# A nanobody against a Planctomycetia anti-sigma factor antagonist

Target sequence: MAERQRIAVQIIGEMAVVRFADKKIIDSSNIEDMGDEMLSIVTGDHIKHVLLNFDGVEFMSSAALNKLINMDREVKKVGGVLRLCNLRAEILEVFTLTRLNRVFDIRKTESEALKAFGVTV

Starting nanobody sequence: QVQLQESGGGLVQPGGSLRLSCAASGRILSDAIYSWFRQAPGKEREFVAVAFFQVGKTFYADSVQGRFTVSRDDAKNTVYLQMNSLKPEDTAVYYCAILQMDSGYKWRQYWGQGTQVTVSA

Here is the predicted structure of the unmutated complex.
């Protein structure tokens, strides 16, 4: 599999926990790479249960939001579940304004999200 | 500066159709997020739809799902709300909005002035 530069992936049983390398998910080239790397979890690793952990992420652009929407679509296509956690308040406000808080299953912490997947923490 | 102007509202019988237009001008980013909201007299402004055109995804309020459709004409820089099977409950002032990130990494939301839709026998 190609080496991932924008995300780090931790496999826990049948699911993946994703962490982001960038504090600011703004640069168009990096966002394209991030999107491809996230999708490779489903298409390359054949994992359908994914947790995105936004700890340390300070800013996200519209292009980044579009990649999350696309990821959710692809996870659902394979019968999987996508959850998000550790969104800072400023970013969570944008999810509220765009109704993405109604689209995504957002948990406050990684521990809470892992419990939702049935993983003992 | 972003400016939005809605048009196409009017009086229509229950079961009828209307197409609202939202003409946008100023610096509109290619990844801008477009929304429709409505406000009935004495009620709070409520969400109708949000469109992420770059990923071809639109989310609708449950009350309008299957009856309303958002589209865009990039050549005219215009977003549309096609409203079918209209009900008296759809009577409201309809507003379009754009949400995009400015150069200071701040999300900015811009609103139109609204167009009246009245559905009555």
């Amino acid at each position: 599999m190609a080496e991932r530069q924008r995300i780090a992936v931790q496999i826990i049983g049948e699911m993946a926990v994703v962490r982001f390398a960038d504090k600011k998910i703004i640069d168009s080239s990096n966002i394209e790479d991030m999107g491809d790397e996230m999708l490779s979890i489903v298409t390359g690793d054949h994992i359908k249960h994914v947790l995105l952990n936004f700890d340390g992420v300070e800013f996200m652009s519209s292009a980044a939001l579009n990649k999350l929407i696309n990821m959710d679509r692809e996870v659902k296509k394979v019968g999987g579940v996508l959850r998000l956690c550790n969104l800072r308040a400023e970013i969570l406000e944008v999810f509220t304004l765009t109704r993405l808080n109604r689209v995504f299953d957002i948990r406050k912490t990684e521990s809470e999200a892992l419990k939702a997947f049935g993983v003992t923490v | 500066q972003v400016q939005l102007q809605e048009s196409g509202g009017g009086l229509v019988q229950p079961g009828g159709s209307l197409r609202l237009s939202c003409a946008a001008s100023g610096r509109i980013l290619s990844d801008a997020i477009y929304s429709w909201f409505r406000q009935a007299p004495g009620k709070e402004r409520e969400f109708v739809a949000v469109a992420f055109f770059q990923v071809g995804k639109t989310f609708y309020a449950d009350s309008v799902q299957g009856r309303f459709t958002v589209s865009r004409d990039d050549a005219k820089n215009t977003v549309y709300l096609q409203m079918n099977s209209l009900k008296p409950e759809d009577t409201a002032v309809y507003y379009c909005a754009i949400l995009q990130m400015d150069s200071g990494y701040k999300w900015r939301q811009y609103w139109g002035q609204g167009t009246q839709v009245t559905v009555s026998a």

The target was an anti-sigma factor antagonist from Planctomycetia, or possibly one domain of it. Its site combined helical hydrophobic residues (L65, I69, V94, L97, L100, V103) with polar neighbors (S62, N66, R73, T98) and loop residues including I26, F59 and R99. Numbering runs sequentially along each chain, without an antibody scheme.

All structures and binding effects were computed, and none was measured. Each round mutated the baseline, the best nanobody up to that point.

## Round 1: F52V + F59H

In the binder's CDR2, F52 lay against target I69 and L100, and F59 against target V103. With both mutations, the target was predicted to find the nanobody a far looser partner. No reliable binding geometry emerged, and the pair was dropped. Lost hydrophobic bulk was a plausible cause.

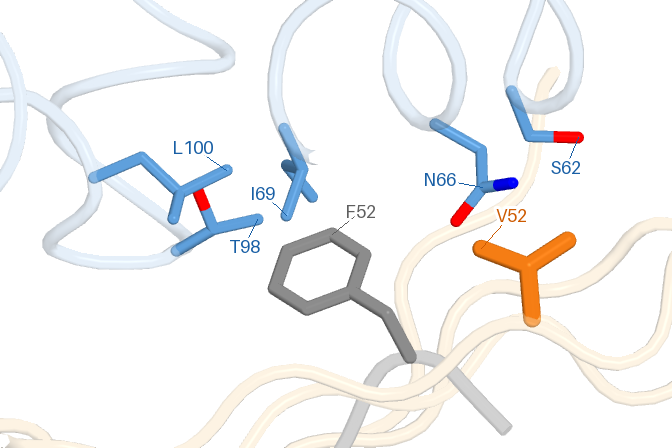
F52V near target S62, N66, I69, T98 and L100, with the old side chain gray, the new one orange and target residues blue. In every panel, a dashed line is a polar contact in that particular model; the text follows the consensus of the predictions, so the two can differ.

## Round 2: S103E

Binder S103, in CDR3, had no lasting contact with the target. S103E made for an essentially unchanged binder in the predictions and was not kept. Glutamate also found no partner, which probably explained why its charge mattered little.

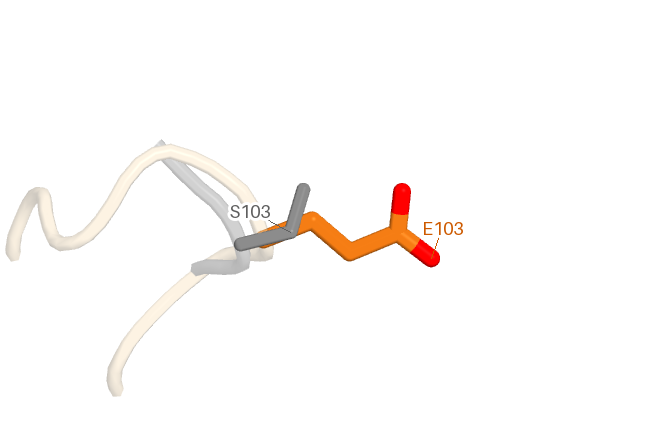
S103E, with no target residue close enough to draw.

## Round 3: F52T

This mutation alone replaced the binder ring covering target I69 and L100. In simulations, the F52T variant was predicted to bind far less favorably than the baseline and was discarded. The complex could not be modelled with confidence. Threonine, like valine, was probably too short to reach this patch.

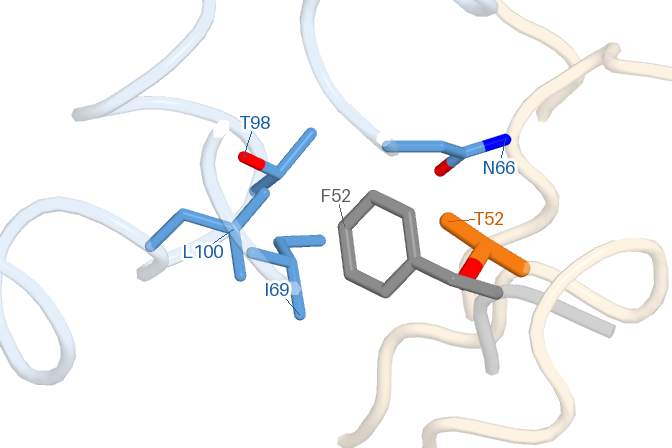
F52T beside target N66, I69, T98 and L100.

## Round 4: V50P + W107Y

Binder V50 in CDR2 grazed target T98, while W107 in CDR3 rested on target S61, S62, L65 and V94. The pair was predicted to give the target a far looser partner and was rejected. The nanobody's placement became uncertain. Proline may have distorted the strand, or tyrosine may have underfilled the space left by tryptophan.

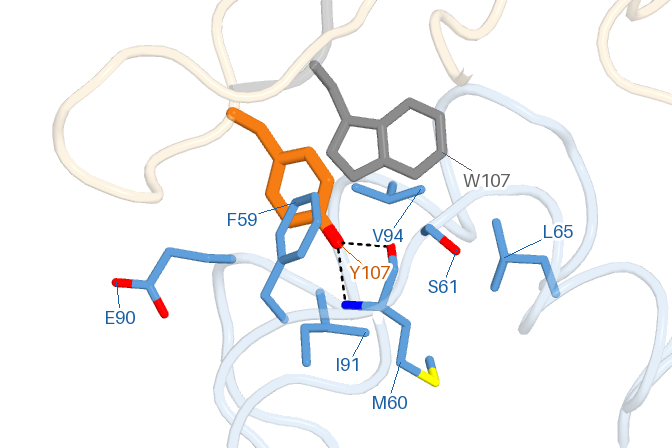
W107Y near target F59, M60, S61, L65 and V94.

## Round 5: K57F

Binder K57, in CDR2, leaned on target I69. K57F made for a better predicted binder and entered the baseline. Phenylalanine touched both target I69 and V103, and binder F59 gained contacts with target R99 and R102. A neutral ring probably suited this hydrophobic surface better than a positive charge near target R73.

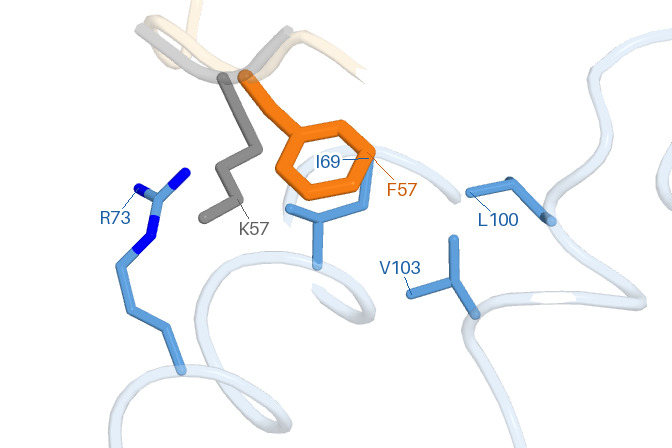
K57F among target I69, R73, L100 and V103.

## Round 6: D31E + L99S

Binder D31, in CDR1, touched target S62 and hydrogen-bonded to it through the backbone; binder L99, in CDR3, met target L97. The variant was computed to bind less favorably than the baseline and was set aside. E31 retained the bond and pressed against target A63, but S99 only brushed target S62 and L97. Weakened leucine-to-leucine packing was a possible cause, though neither mutation was tested alone.

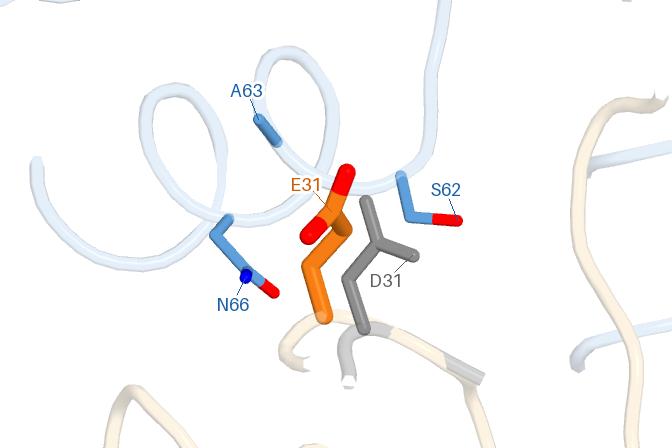
D31E beside target S62, A63 and N66.

## Round 7: I33L

Binder I33, in CDR1, rested on target T98. With I33L, the target was expected to find a looser partner, so isoleucine stayed. Leucine only skimmed target S62, L65 and T98, and binder V50 and F52 lost their contacts with that threonine. Since the two isomers are similarly hydrophobic, shape probably made the difference.

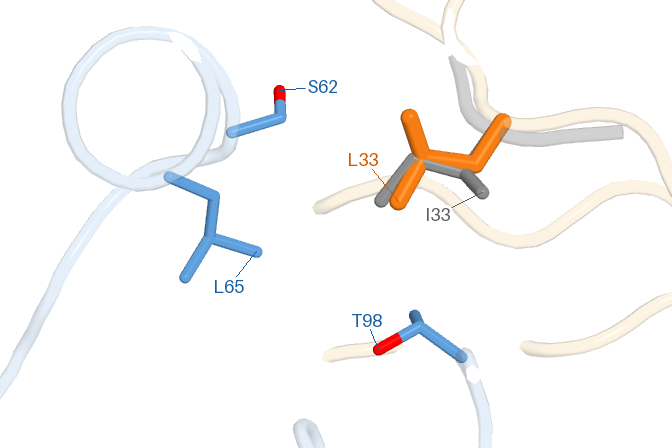
I33L near target S62, L65 and T98.

## Round 8: I33Q + G56L

Binder I33 contacted target T98, while G56 in CDR2 scarcely reached target R73. The pair made for a worse computed binder and was dropped. Both new residues preserved those contacts, but binder D31 lost its backbone bond to target S62, and binder V50 left target T98. Either mutation might have shifted its loop unfavorably.

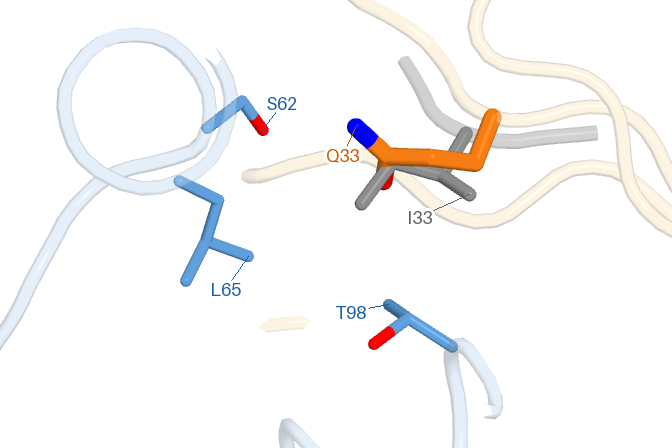
I33Q near target S62, L65 and T98.

## Round 9: L29S + I33P

In CDR1, binder L29 had no steady partner and I33 sat on target T98. In simulations, this variant was predicted to bind more favorably, and it became the baseline. S29 remained unengaged, and P33 only grazed target S62 and T98. Binder D31, however, exchanged its backbone bond to target S62 for backbone and side-chain bonds to target N66, which binder Q54 released. Proline may have reshaped the loop, although serine could also have contributed.

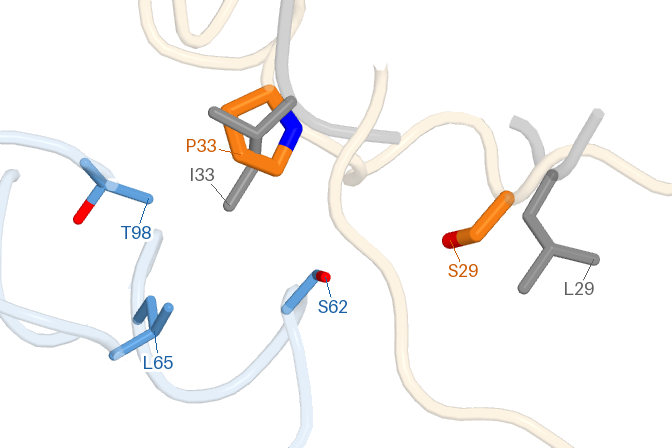
L29S + I33P with target S62, L65 and T98.

## Round 10: Q54Y + F57L

In CDR2, binder Q54 lightly touched target N66, and F57 covered target I69, L100 and V103. The mutations were predicted to leave the target a looser partner and were not retained. Y54 settled against target N66, but L57 kept only target I69. Reduced hydrophobic coverage may have outweighed the tyrosine's new contact.

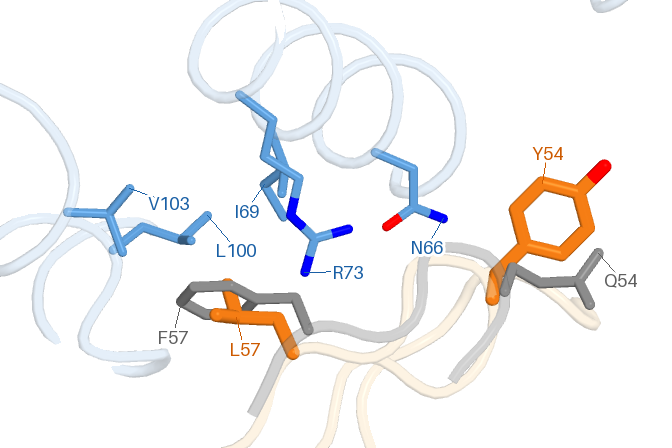
Q54Y + F57L with target N66, I69, R73, L100 and V103.

## Round 11: D31W + Y105W

Binder D31 touched target S62 and A63 and bonded to N66; binder Y105, in CDR3, lay on target I26 and F59. The pair made for a roughly unchanged binder in the model, and the baseline stood. W31 kept the backbone bond to target N66 and replaced the side-chain bond with packing, while W105 held only target I26. Gains and losses may have cancelled.

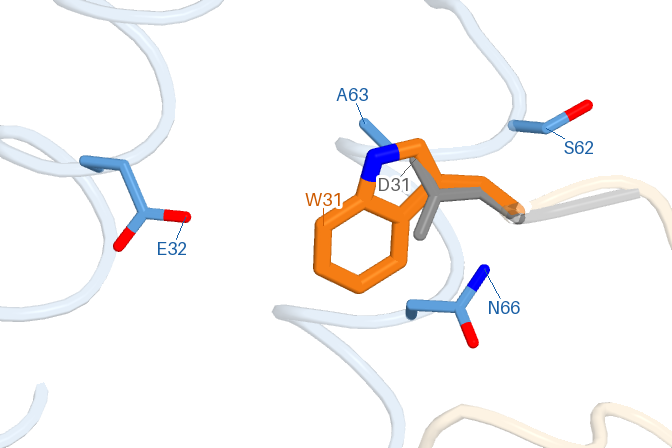
D31W near target E32, S62, A63 and N66.

## Round 12: F57Y + Q109Y

Binder F57 spanned target I69, L100 and V103, whereas Q109 in CDR3 made no persistent contact. The variant was computed to bind more favorably than the baseline, and both mutations were carried forward. Y57 preserved the ring contacts and added hydrogen bonds to the backbone of target T98 and R99. Y109 reached target L97. Either the hydroxyl bonds or the added ring, or both, could have supplied the gain.

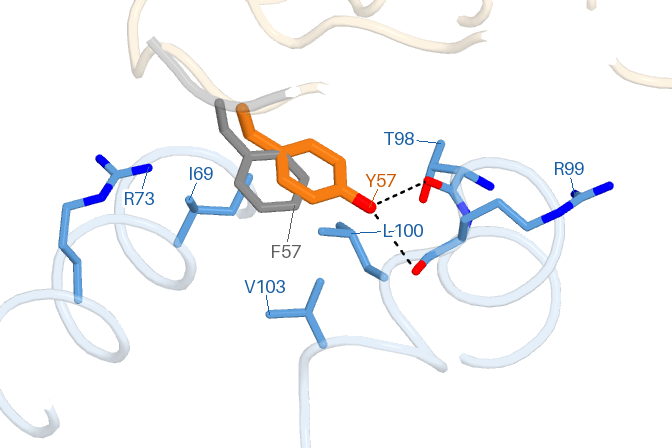
F57Y among target I69, T98, R99, L100 and V103.

## Round 13: V55F + Y109N

Binder V55, in CDR2, fitted against target N66, I69 and N70, with a backbone bond to R73; binder Y109 covered target L97. The target was predicted to find this variant a looser partner, and it was discarded. F55 lost target I69 while keeping the other contacts, and N109 disengaged. Either hydrophobic loss could have been responsible.

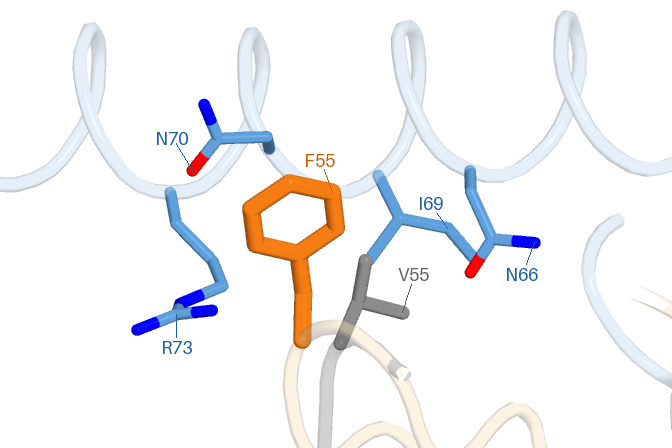
V55F beside target N66, I69, N70 and R73.

## Round 14: F52R + Y57L

Binder F52 touched target L65, I69, T98 and L100, while Y57 combined hydrophobic packing with bonds to the target backbone. The pair made for a predicted binder of about equal strength and was not adopted. R52 reached target L100 and hydrogen-bonded to target N66 and T98; L57 retained target I69 and V103. Unlike valine or threonine, arginine apparently had sufficient length, and its bonds may have offset those lost with tyrosine.

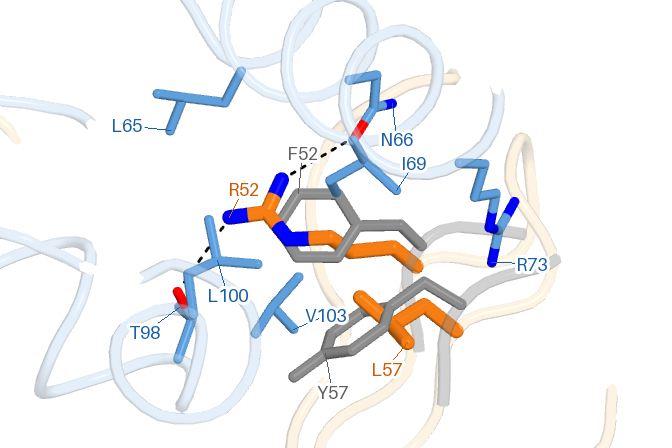
F52R + Y57L with target N66, I69, T98, L100 and V103.

## Round 15: Q100M

Binder Q100, in CDR3, made marginal contact with target S62. In simulations, the Q100M variant was predicted to bind about as favorably as the baseline, which was retained. Methionine found no steady partner, and binder D31 lost a hydrogen bond to target N66. The mutated position seemed peripheral.

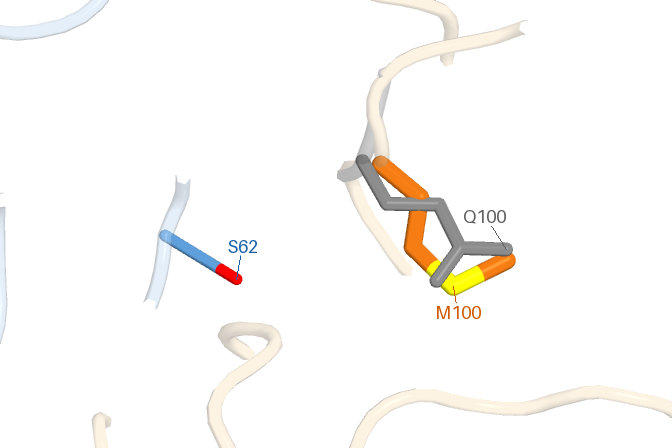
Q100M near target S62.

## Round 16: Y57R + R108Y

Binder Y57 covered target I69, L100 and V103 and bonded to the target backbone, while R108 in CDR3 was unengaged. These mutations were predicted to give the target a far looser partner and were rejected. Y108 stayed free; R57 kept only target I69 and placed its positive charge near target R73. Repulsion probably compounded the lost packing and hydrogen bonds.

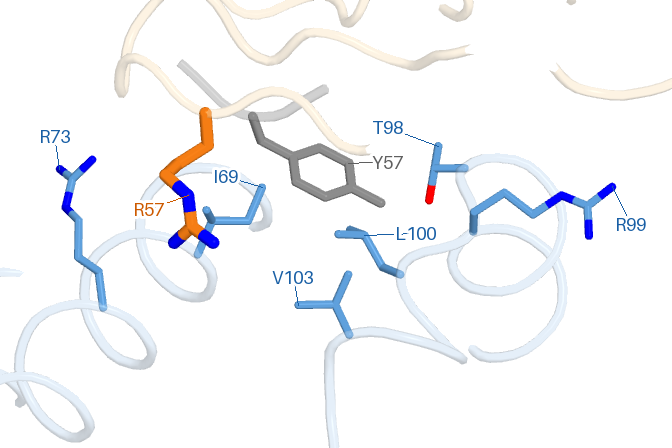
Y57R among target I69, R73, T98, R99, L100 and V103.

## The resulting design and the target's preferences

The best design carried L29S + I33P + K57Y + Q109Y. It was predicted to bind far better than the starting nanobody, through a confidently modelled interface.

Final sequence: QVQLQESGGGLVQPGGSLRLSCAASGRISSDAPYSWFRQAPGKEREFVAVAFFQVGYTFYADSVQGRFTVSRDDAKNTVYLQMNSLKPEDTAVYYCAILQMDSGYKWRYYWGQGTQVTVSA

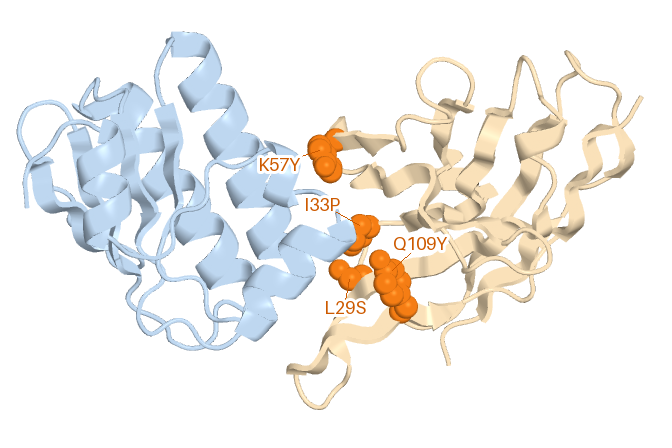
The final complex, with the target pale blue, the binder pale orange and side chains that differ from the start as orange spheres.

The predictions favored broad CDR2 coverage of target I69, L100 and V103. Binder position 57 did best with an aromatic ring, and tyrosine there also bonded to the target backbone. Position 52 appeared to need reach, supplied by phenylalanine or, alongside L57, by arginine. Binder V55 extended this contact surface.

In CDR1, the favored combination was S29 with P33, with D31 bonding to target N66. In CDR3, it was bulky W107 over target L65 and V94, with binder L99 and Y109 against target L97, although these CDR3 positions were only tested in paired mutations.

The predictions argued against short side chains at binder position 52, leucine at 33 and positive charge at 57, near target R73. Less certainly, they also discouraged proline at binder position 50 and smaller residues at 99, 107 and 109.